The binder covered a helix, an adjoining strand and a stretch near the C-terminus of its target, a ribosomal protein eL8/eL30/eS12/Gadd45 domain-containing protein from Thermotogota. All structures were predicted, and every binding outcome was computed from them rather than measured.

Target sequence: MNEKKILSYLGFARKANRIVFGKEMIRSYLRENRRKKVLIVASDTSDSIKLDWRKRCQSHGAFYVELEHTNKLNLARAVGLNNISAIGITDEGLAAEIIKLVRPGGEDNAKDQSV

Starting antibody Fv: VH: EVQLVESGGGLVQPGGSLRLSCAASGFKFMLNKMNWVRQAPGKGLEWVGEINPLSDPTTTHYAESVKGRFTISRDDSKNSLYLQMNSLKTEDTAVYYCARFLPNIYIVGKKDGNMDPWGQGTTVTVSS VL: DIVMTQTPLSLSVTPGQPASISCKSSQSLVDKYGYTHLNWVLQKPGQSPQRLIYEAEYRDSGVPDRFSGSGSGTDFTLKISRVEAEDVGVYYCMQGRELPTFGQGTKLEIK

Modelled complex:
């Protein structure tokens, strides 16, 4: 289950103070001129909000990662917060690890529970 | 399972019209930009046009070779993509594919195995 | 429009031997964030196209590791380390930096 690994990485990023959340903070983060921008979106986020985040991620060269089985409640719990539908990651190393987990074909190269 | 299925191809005379359909399943169709691509007999792939997700009056783009003659539309309630082809020419003879292209967008946990799916194609023959 | 030029247009290979296909674009396919919008697509005989390589270098799900993509900017290469009979078909490079365009295709045949 790649989602459990993603939540673990988010917990680490939170402890290192390397996450962004909230609509305006995420929009500002996406506009930054940097690489390895990753936005993690909860499964039960409304379609209109998902569409907006997808468009912004594409416009700003960020990776949009949508969770299938992790709702807003469980996403918030993973980082010790309340009422969170989306989280950006400012740590380049953890962002890179998440991208490896979710990238198509990455399952063949990811350290999926079998290593 | 992500699937795209084209239909509506056939034989038509030059100057005629034809409407193609593409039925989508296994993903949130309404969130996705969709494309038409064609392949003339014995030739390579040629992009025809795209339609963005709804909410903007200027939501389509076309290859120069079809601009003004072809119209792409979508019906999100039916998970369906359409290509209206008017003023058809013999050079429009091709297999027509619908396709999804998704750069930098990943959906964790989906087992569809195909981020950029293509349909099987439908054949349009424009001949006198 | 970005013009995509493939070489060679046809390739005949003995099974087990390597193959190499070049794709050149008329403009850089790298965006301002460093991402490369170059895909390789394979159309096997009688089948619809399928994505093989994305972002110039990453294999799609289920693609054997004998396929590798490389290059940046305007010059790209697809390599097959050991060609197998199932690899026959037409290989296209495709750019997504702007409105999509395809190379002419490279037909791979087995001797």
């Amino acid at each position: 289950m790649n989602e459990k690994k993603i939540l673990s990485y988010l917990g680490f990023a939170r402890k290192a103070n390397r996450i962004v959340f909230g609509k305006e903070m995420i929009r500002s983060y996406l506009r930054e001129n940097r690489r390895k921008k990753v936005l993690i979106v909860a499964s039960d986020t409304s379609d209109s909000i998902k569409l907006d985040w997808r468009k912004r991620c594409q416009s700003h060269g960020a990776f949009y990662v949508e969770l299938e089985h992790t709702n807003k409640l469980n996403l918030a719990r993973a980082v010790g917060l309340n009422n969170i539908s989306a989280i950006g990651i400012t740590d380049e190393g953890l962002a890179a690890e998440i991208i490896k987990l979710v990238r198509p074909g990455g399952e063949d190269n990811a350290k999926d529970q079998s290593v | 399972e992500v699937q795209l299925v084209e239909s509506g191809g056939g034989l038509v005379q030059p100057g005629g019209s034809l409407r193609l359909s593409c039925a989508a399943s296994g993903f949130k169709f309404m969130l996705n930009k969709m494309n038409w691509v064609r392949q003339a007999p014995g030739k390579g792939l040629e992009w025809v046009g795209e339609i963005n997700p709804l909410s903007d009056p200027t939501t389509t783009h076309y290859a120069e070779s079809v601009k003004g003659r072809f119209t792409i539309s979508r019906d999100d309630s039916k998970n369906s993509l359409y290509l209206q082809m008017n003023s058809l020419k013999t050079e429009d003879t091709a297999v027509y594919y619908c396709a999804r292209f998704l750069p930098n967008i990943y959906i964790v946990g989906k087992k569809d195995g195909n981020m950029d799916p293509w349909g099987q194609g439908t054949t349009v023959t424009v001949s006198s | 429009d970005i013009v995509m030029t493939q070489t060679p247009l046809s390739l005949s290979v003995t099974p087990g031997q390597p193959a190499s296909i070049s794709c050149k674009s008329s403009q850089s396919l790298v965006d301002k964030y460093g991402y490369t919008h170059l895909n390789w697509v394979l159309q096997k005989p009688g089948q619809s196209p399928q994505r093989l390589i994305y972002e110039a270098e990453y294999r799609d799900s289920g693609v054997p590791d004998r396929f590798s993509g490389s290059g940046s900017g305007t010059d790209f290469t697809l390599k097959i380390s050991r060609v197998e009979a199932e690899d026959v078909g037409v290989y296209y490079c495709m750019q997504g930096r702007e409105l999509p365009t395809f190379g002419q295709g490279t037909k791979l045949e087995i001797k």

Binder residues carry the prefix H: (heavy chain) or L: (light chain), and target residues have none. Numbering is sequential along each chain and follows no antibody scheme.

Round 1 changed Y to E at position L:33, in CDR-L1, and gave a large predicted loss. The tyrosine had rested against H60 and G61 at the end of the target helix. The glutamate variant could not be placed reliably, so its contacts remained unknown.

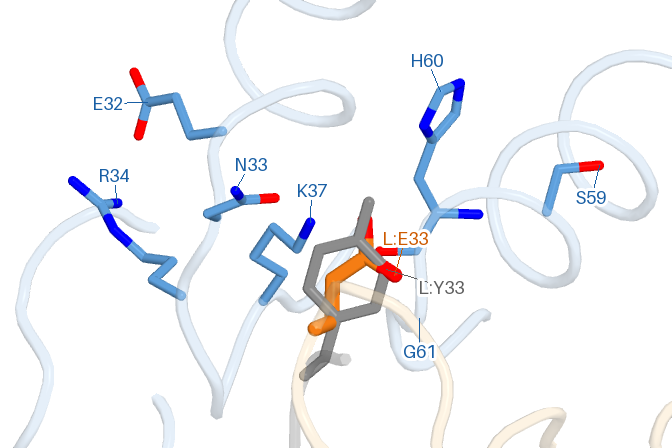
Y to E at position L:33, with the old side chain gray, the new one orange and target residues, including K37, H60 and G61, blue. Only one of the repeated predictions is pictured each time, with dashes for its possible hydrogen bonds; the description keeps to bonds found in a majority of the models.

Round 2 combined L to I at position H:31 with G to D at position H:109, and computed binding went down. In CDR-H1, isoleucine kept the leucine's contacts with L51 and R54. In CDR-H3, where glycine had no steady partner, aspartate formed a salt bridge with R54 but lay close to E66. Repulsion may have outweighed the bridge, though neither substitution was tested alone.

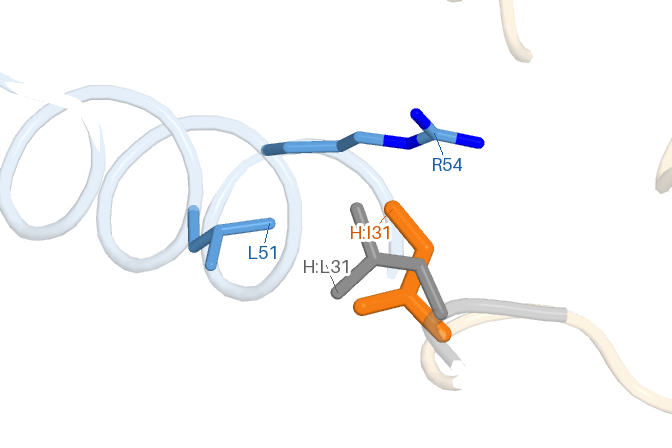
L to I at position H:31 beside L51 and R54, with the old binder laid onto the new pose.

In round 3, Y to N at position L:35 was predicted to be beneficial. This CDR-L1 tyrosine had packed against F63 and hydrogen-bonded to the K36 backbone, whereas asparagine only grazed G61 and F63. Elsewhere, H:I105 gained contact with Q58 and H:N32 lost its hydrogen bond to R54. The smaller residue may have let CDR-H3 settle differently, since its own contacts did not explain the gain. This design replaced the start as the reference for further substitutions and comparisons.

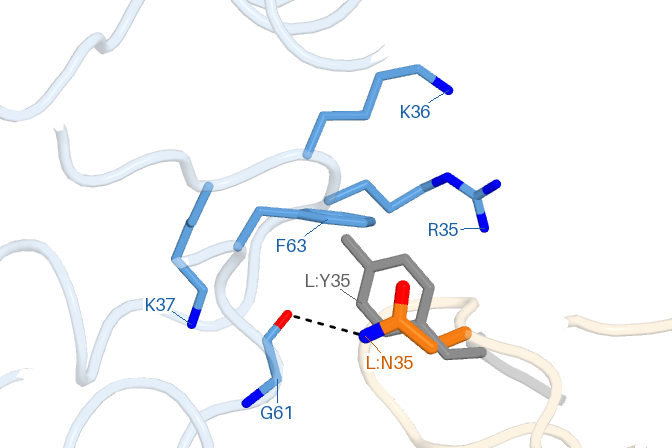
Y to N at position L:35, near K36, G61 and F63.

Round 4 paired N to L at position H:114 with Y to L at position L:33, and computed binding fell sharply. In CDR-H3, H:L114 barely reached P104, against which the asparagine had packed. H:L33 kept G61 and made a backbone hydrogen bond to R35, but gave up K37 and H60. Thinner packing at either site could have been responsible.

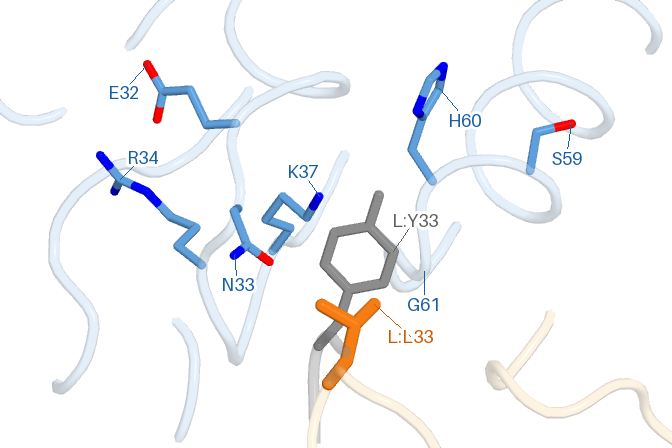
Y to L at position L:33, near K37, H60 and G61.

Round 5 made Y to E at position L:33 and Y to V at position L:58, a pair predicted to be strongly deleterious. Glutamate retained H60 and G61 but lost K37, despite their opposite charges. In CDR-L2, L:Y58 had lain against R103 and N109, while valine only brushed R103 and P104. A new backbone hydrogen bond from H:L31 to R54 apparently could not make up for the two missing rings.

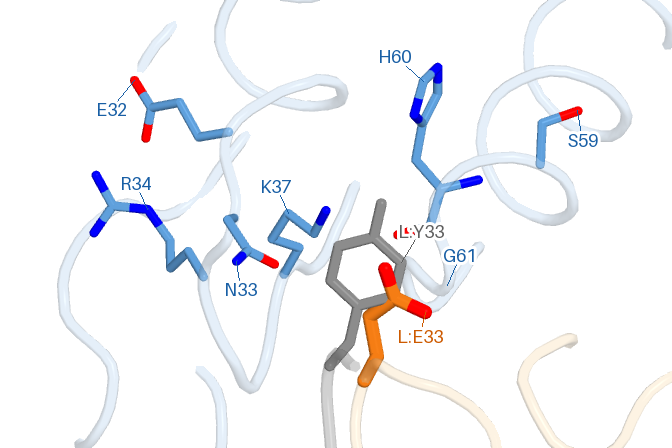
Y to E at position L:33, with E32, K37, H60 and G61.

Round 6, Y to A at position H:106, produced a large predicted loss. Alanine preserved this CDR-H3 residue's backbone hydrogen bonds with Y64 and E66 and its packing against F63 and V102, but no longer reached R103 or P104. Although H:V108 gained contact with I6, the result suggested that pairing with the target strand needed the support of a large side chain here.

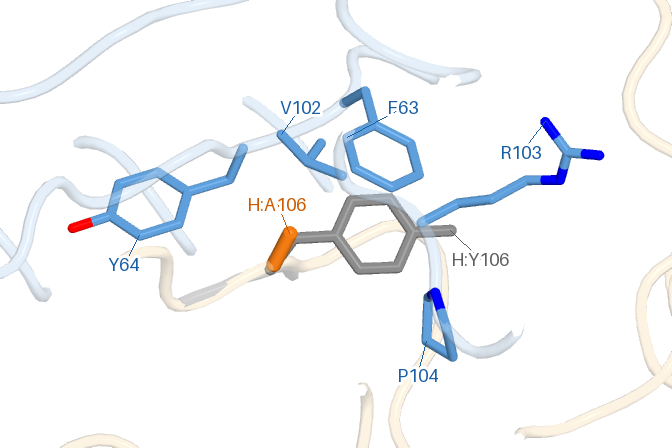
Y to A at position H:106, among F63, Y64, V102, R103 and P104.

Round 7 introduced Y to F at position H:106 and E to Y at position L:57, and computed binding went up. Phenylalanine, lacking the hydroxyl, lay against R54, Q58 and Y64 instead of F63 and V102 to P104. It no longer made the backbone bonds to Y64 and E66, which in this design came from H:I107, suggesting that the loop had shifted along the strand. H:P103 picked up Q58, while H:I105 traded Q58 for G61. In CDR-L2, both residues at L:57 merely skimmed N109. The credit could not be divided, and both substitutions entered the reference.

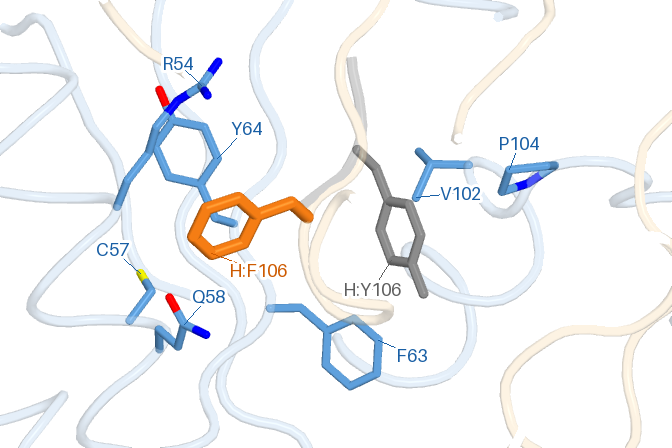
Y to F at position H:106, with R54, Q58, F63, Y64 and P104.

In round 8, K to Y at position H:111 sent computed binding steeply down. Neither residue at this CDR-H3 site held a steady target contact, but H:I105 lost its packing against G61 and A62. The effect was perhaps indirect, through the shape of the loop.

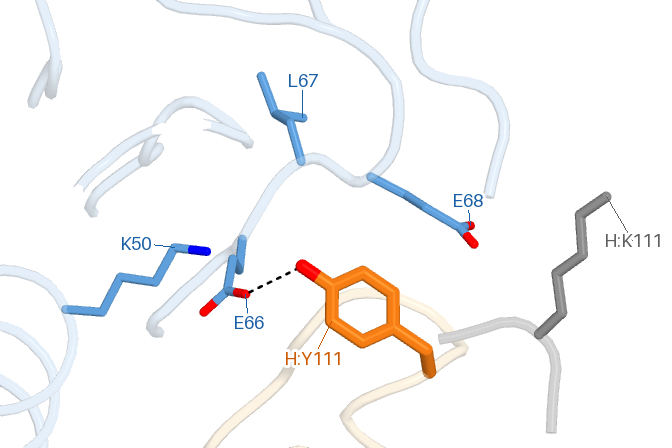
K to Y at position H:111, with K50, E66 and E68, and the old binder overlaid on the new pose.

Round 9 joined I to L at position H:107 to Y to M at position L:33, for a predicted loss. Leucine kept the backbone bonds with Y64 and E66 and the packing against V65 and V102, and added F63. Methionine held only G61, leaving K37 and H60. The flexible side chain seemed a poor stand-in for a flat ring, although a cost at H:107 could not be excluded.

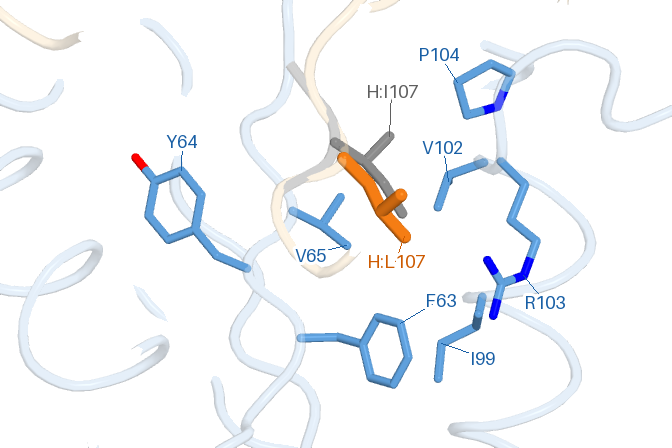
I to L at position H:107, near F63, Y64, V65 and V102.

Round 10 tested L to D at position H:31 with N to F at position H:104, and the predicted loss was large. Leucine had spanned D47, K50, L51 and R54 on the helix. Aspartate kept only L51, and H:P53 lost its own contact with that residue. A short, charged side chain probably suited this partly nonpolar patch badly. In CDR-H3, H:F104 packed more fully against F63 than asparagine had, and new hydrogen bonds linked H:S55 to K55 and L:Y33 to the H60 backbone, but these did not compensate.

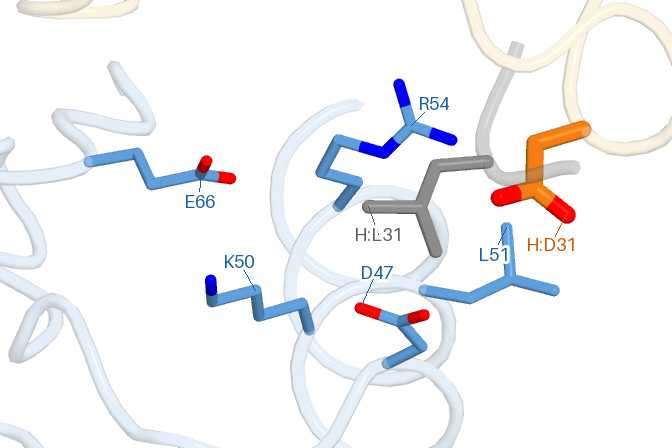
L to D at position H:31, facing D47, K50, L51 and R54.

In round 11, P to A at position H:103 with F to P at position H:106 was predicted to be highly deleterious. Alanine still met Q58, but H:P106 left R54, Q58 and Y64 for F63 and P104. Both flanking isoleucines lost their backbone bonds to Y64, and H:L31 lost its packing against R54. Proline restricts the backbone and may have distorted the strand pairing.

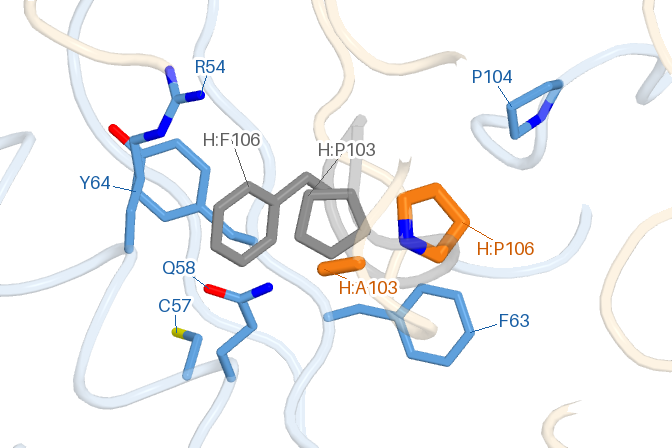
F to P at position H:106 and P to A at position H:103, with R54, Q58, F63 and Y64.

Round 12 brought V to Y at position H:108 and Y to N at position L:54, and computed binding declined. Where valine had made only glancing contacts, H:Y108 packed against E3, I6, L101 and V102 and formed backbone bonds with E66 and E68. The framework tyrosine at L:54, however, had lain against R103 and P104 and hydrogen-bonded to the P104 backbone, and asparagine scarcely reached either. H:F106 also lost Q58. These losses may have outweighed the added contacts.

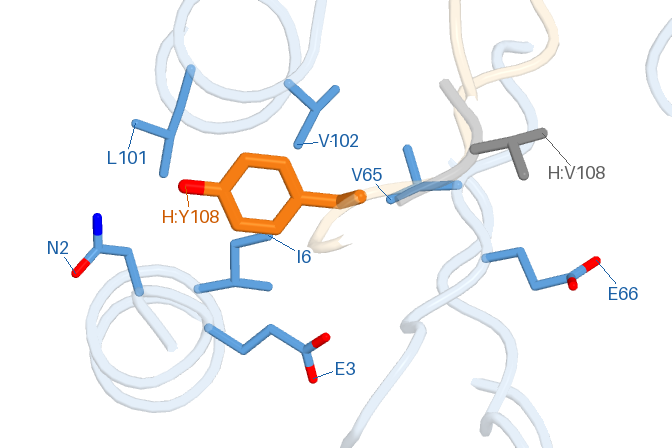
V to Y at position H:108, near E3, I6, L101 and V102, with the old binder superposed on the new pose.

Round 13, K to P at position H:110 with M to K at position H:115, yielded a predicted gain. Proline packed against E68, which lysine had hardly touched, while H:K115 gave up the methionine's contact with P104 and found no stable partner. Proline may have stiffened CDR-H3 in a useful shape, but its effect was not isolated. Both substitutions were carried into the reference.

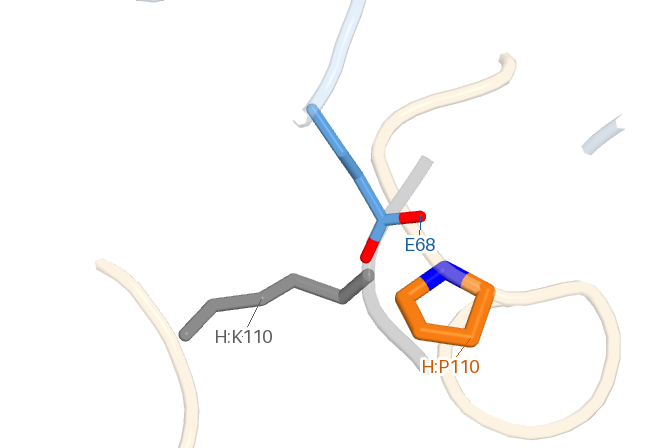
K to P at position H:110, beside E68.

In round 14, N to S at position H:32 with I to V at position H:107 was predicted to be deleterious. Serine lost the faint contact that this CDR-H1 site had made with R54. Valine kept the backbone bonds and V102 but exchanged V65 for M1. Being one carbon smaller, it may have filled the space beside the strand less well.

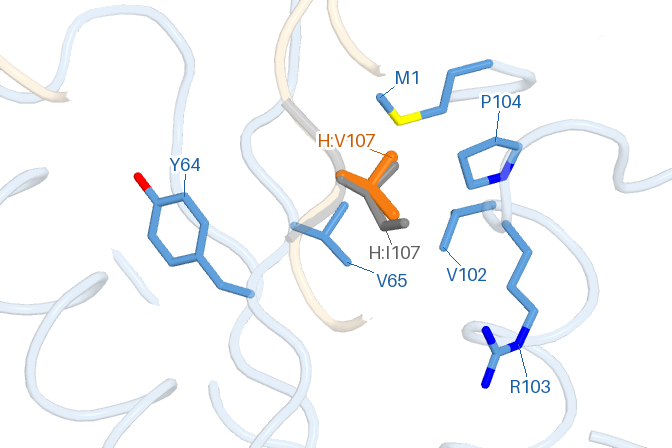
I to V at position H:107, with M1, Y64, V65 and V102.

Round 15 made I to L at position H:105 and V to L at position H:108, which together were predicted to be neutral. H:L105 retained G61, A62, F63 and the backbone bond to Y64, and H:L108 lay against Y64 and E66 as valine had. Elsewhere, H:K111 replaced H:P110 against E68, H:D112 approached the like-charged E66, and L:E55 lost its salt bridge to R103. Similar aliphatic side chains appeared to be tolerated, and the reference stayed as it was.

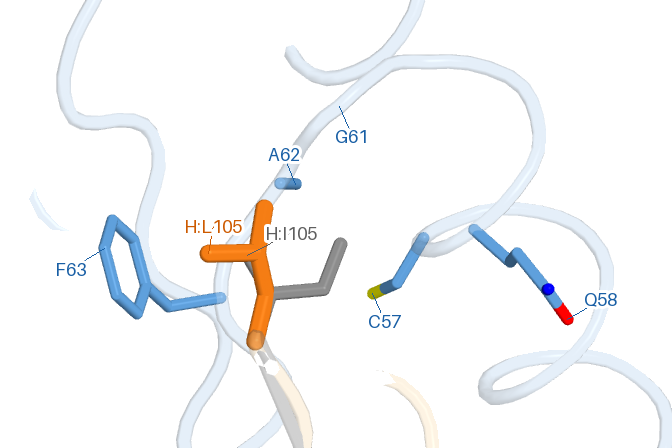
I to L at position H:105, near G61, A62 and F63.

With I to W at position H:105 in round 16, computed binding dropped markedly. Tryptophan kept A62, F63 and the Y64 backbone bond, traded G61 for Q58, and added a hydrogen bond to the A62 backbone. These contacts did not explain the loss, though the bulky ring may have strained the fit.

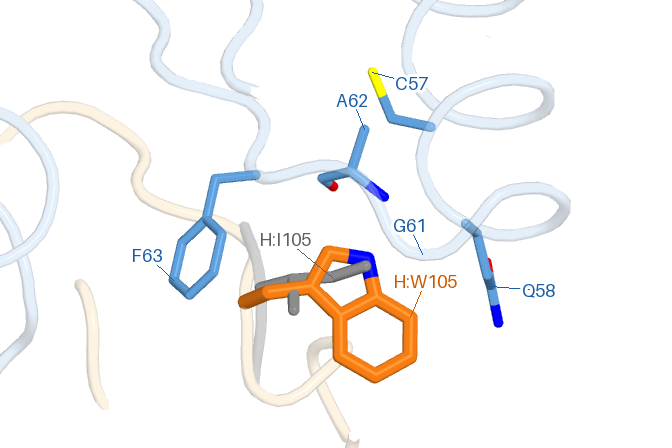
I to W at position H:105, near Q58, G61, A62 and F63.

The best design was the reference from round 13, with a confidently modelled interface and a large predicted gain over the start. It carried Y to N at position L:35, E to Y at position L:57, Y to F at position H:106, K to P at position H:110 and M to K at position H:115.

Final sequence: VH: EVQLVESGGGLVQPGGSLRLSCAASGFKFMLNKMNWVRQAPGKGLEWVGEINPLSDPTTTHYAESVKGRFTISRDDSKNSLYLQMNSLKTEDTAVYYCARFLPNIFIVGPKDGNKDPWGQGTTVTVSS VL: DIVMTQTPLSLSVTPGQPASISCKSSQSLVDKYGNTHLNWVLQKPGQSPQRLIYEAYYRDSGVPDRFSGSGSGTDFTLKISRVEAEDVGVYYCMQGRELPTFGQGTKLEIK

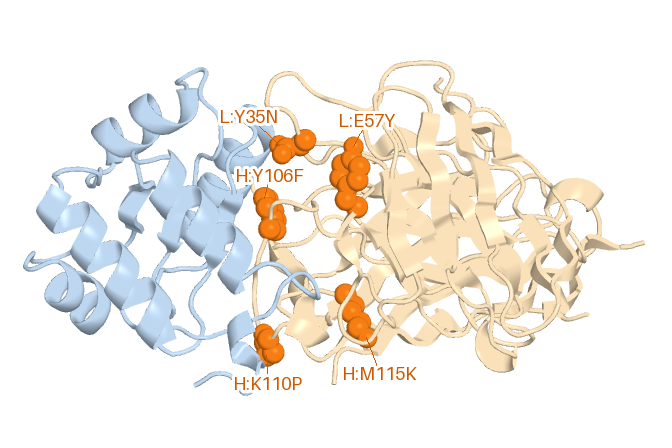
The whole final complex, with the target pale blue, the binder pale orange and side chains that differ from the start as orange spheres.

Overall, the predictions favored a CDR-H3 whose backbone paired with Y64 and E66, with isoleucine or leucine at H:105, phenylalanine at H:106 and isoleucine at H:107. Along the helix, they favored leucine at H:31, accompanied by salt bridges from H:K28 to D47 and H:D56 to K55, two binder positions that were never varied. On the light chain, the preferred designs kept tyrosines at L:33, against K37, H60 and G61, and at L:54 and L:58, around R103, while the smaller asparagine was favored at L:35. Proline at H:110 with lysine at H:115 was also a predicted gain.

Single substitutions argued against glutamate at L:33, tryptophan at H:105, alanine at H:106 and tyrosine at H:111. Paired ones argued, less directly, against aspartate at H:31 or H:109, proline at H:106 and smaller side chains at L:54 or L:58. Added contacts did not reliably raise computed binding when existing packing was given up in exchange.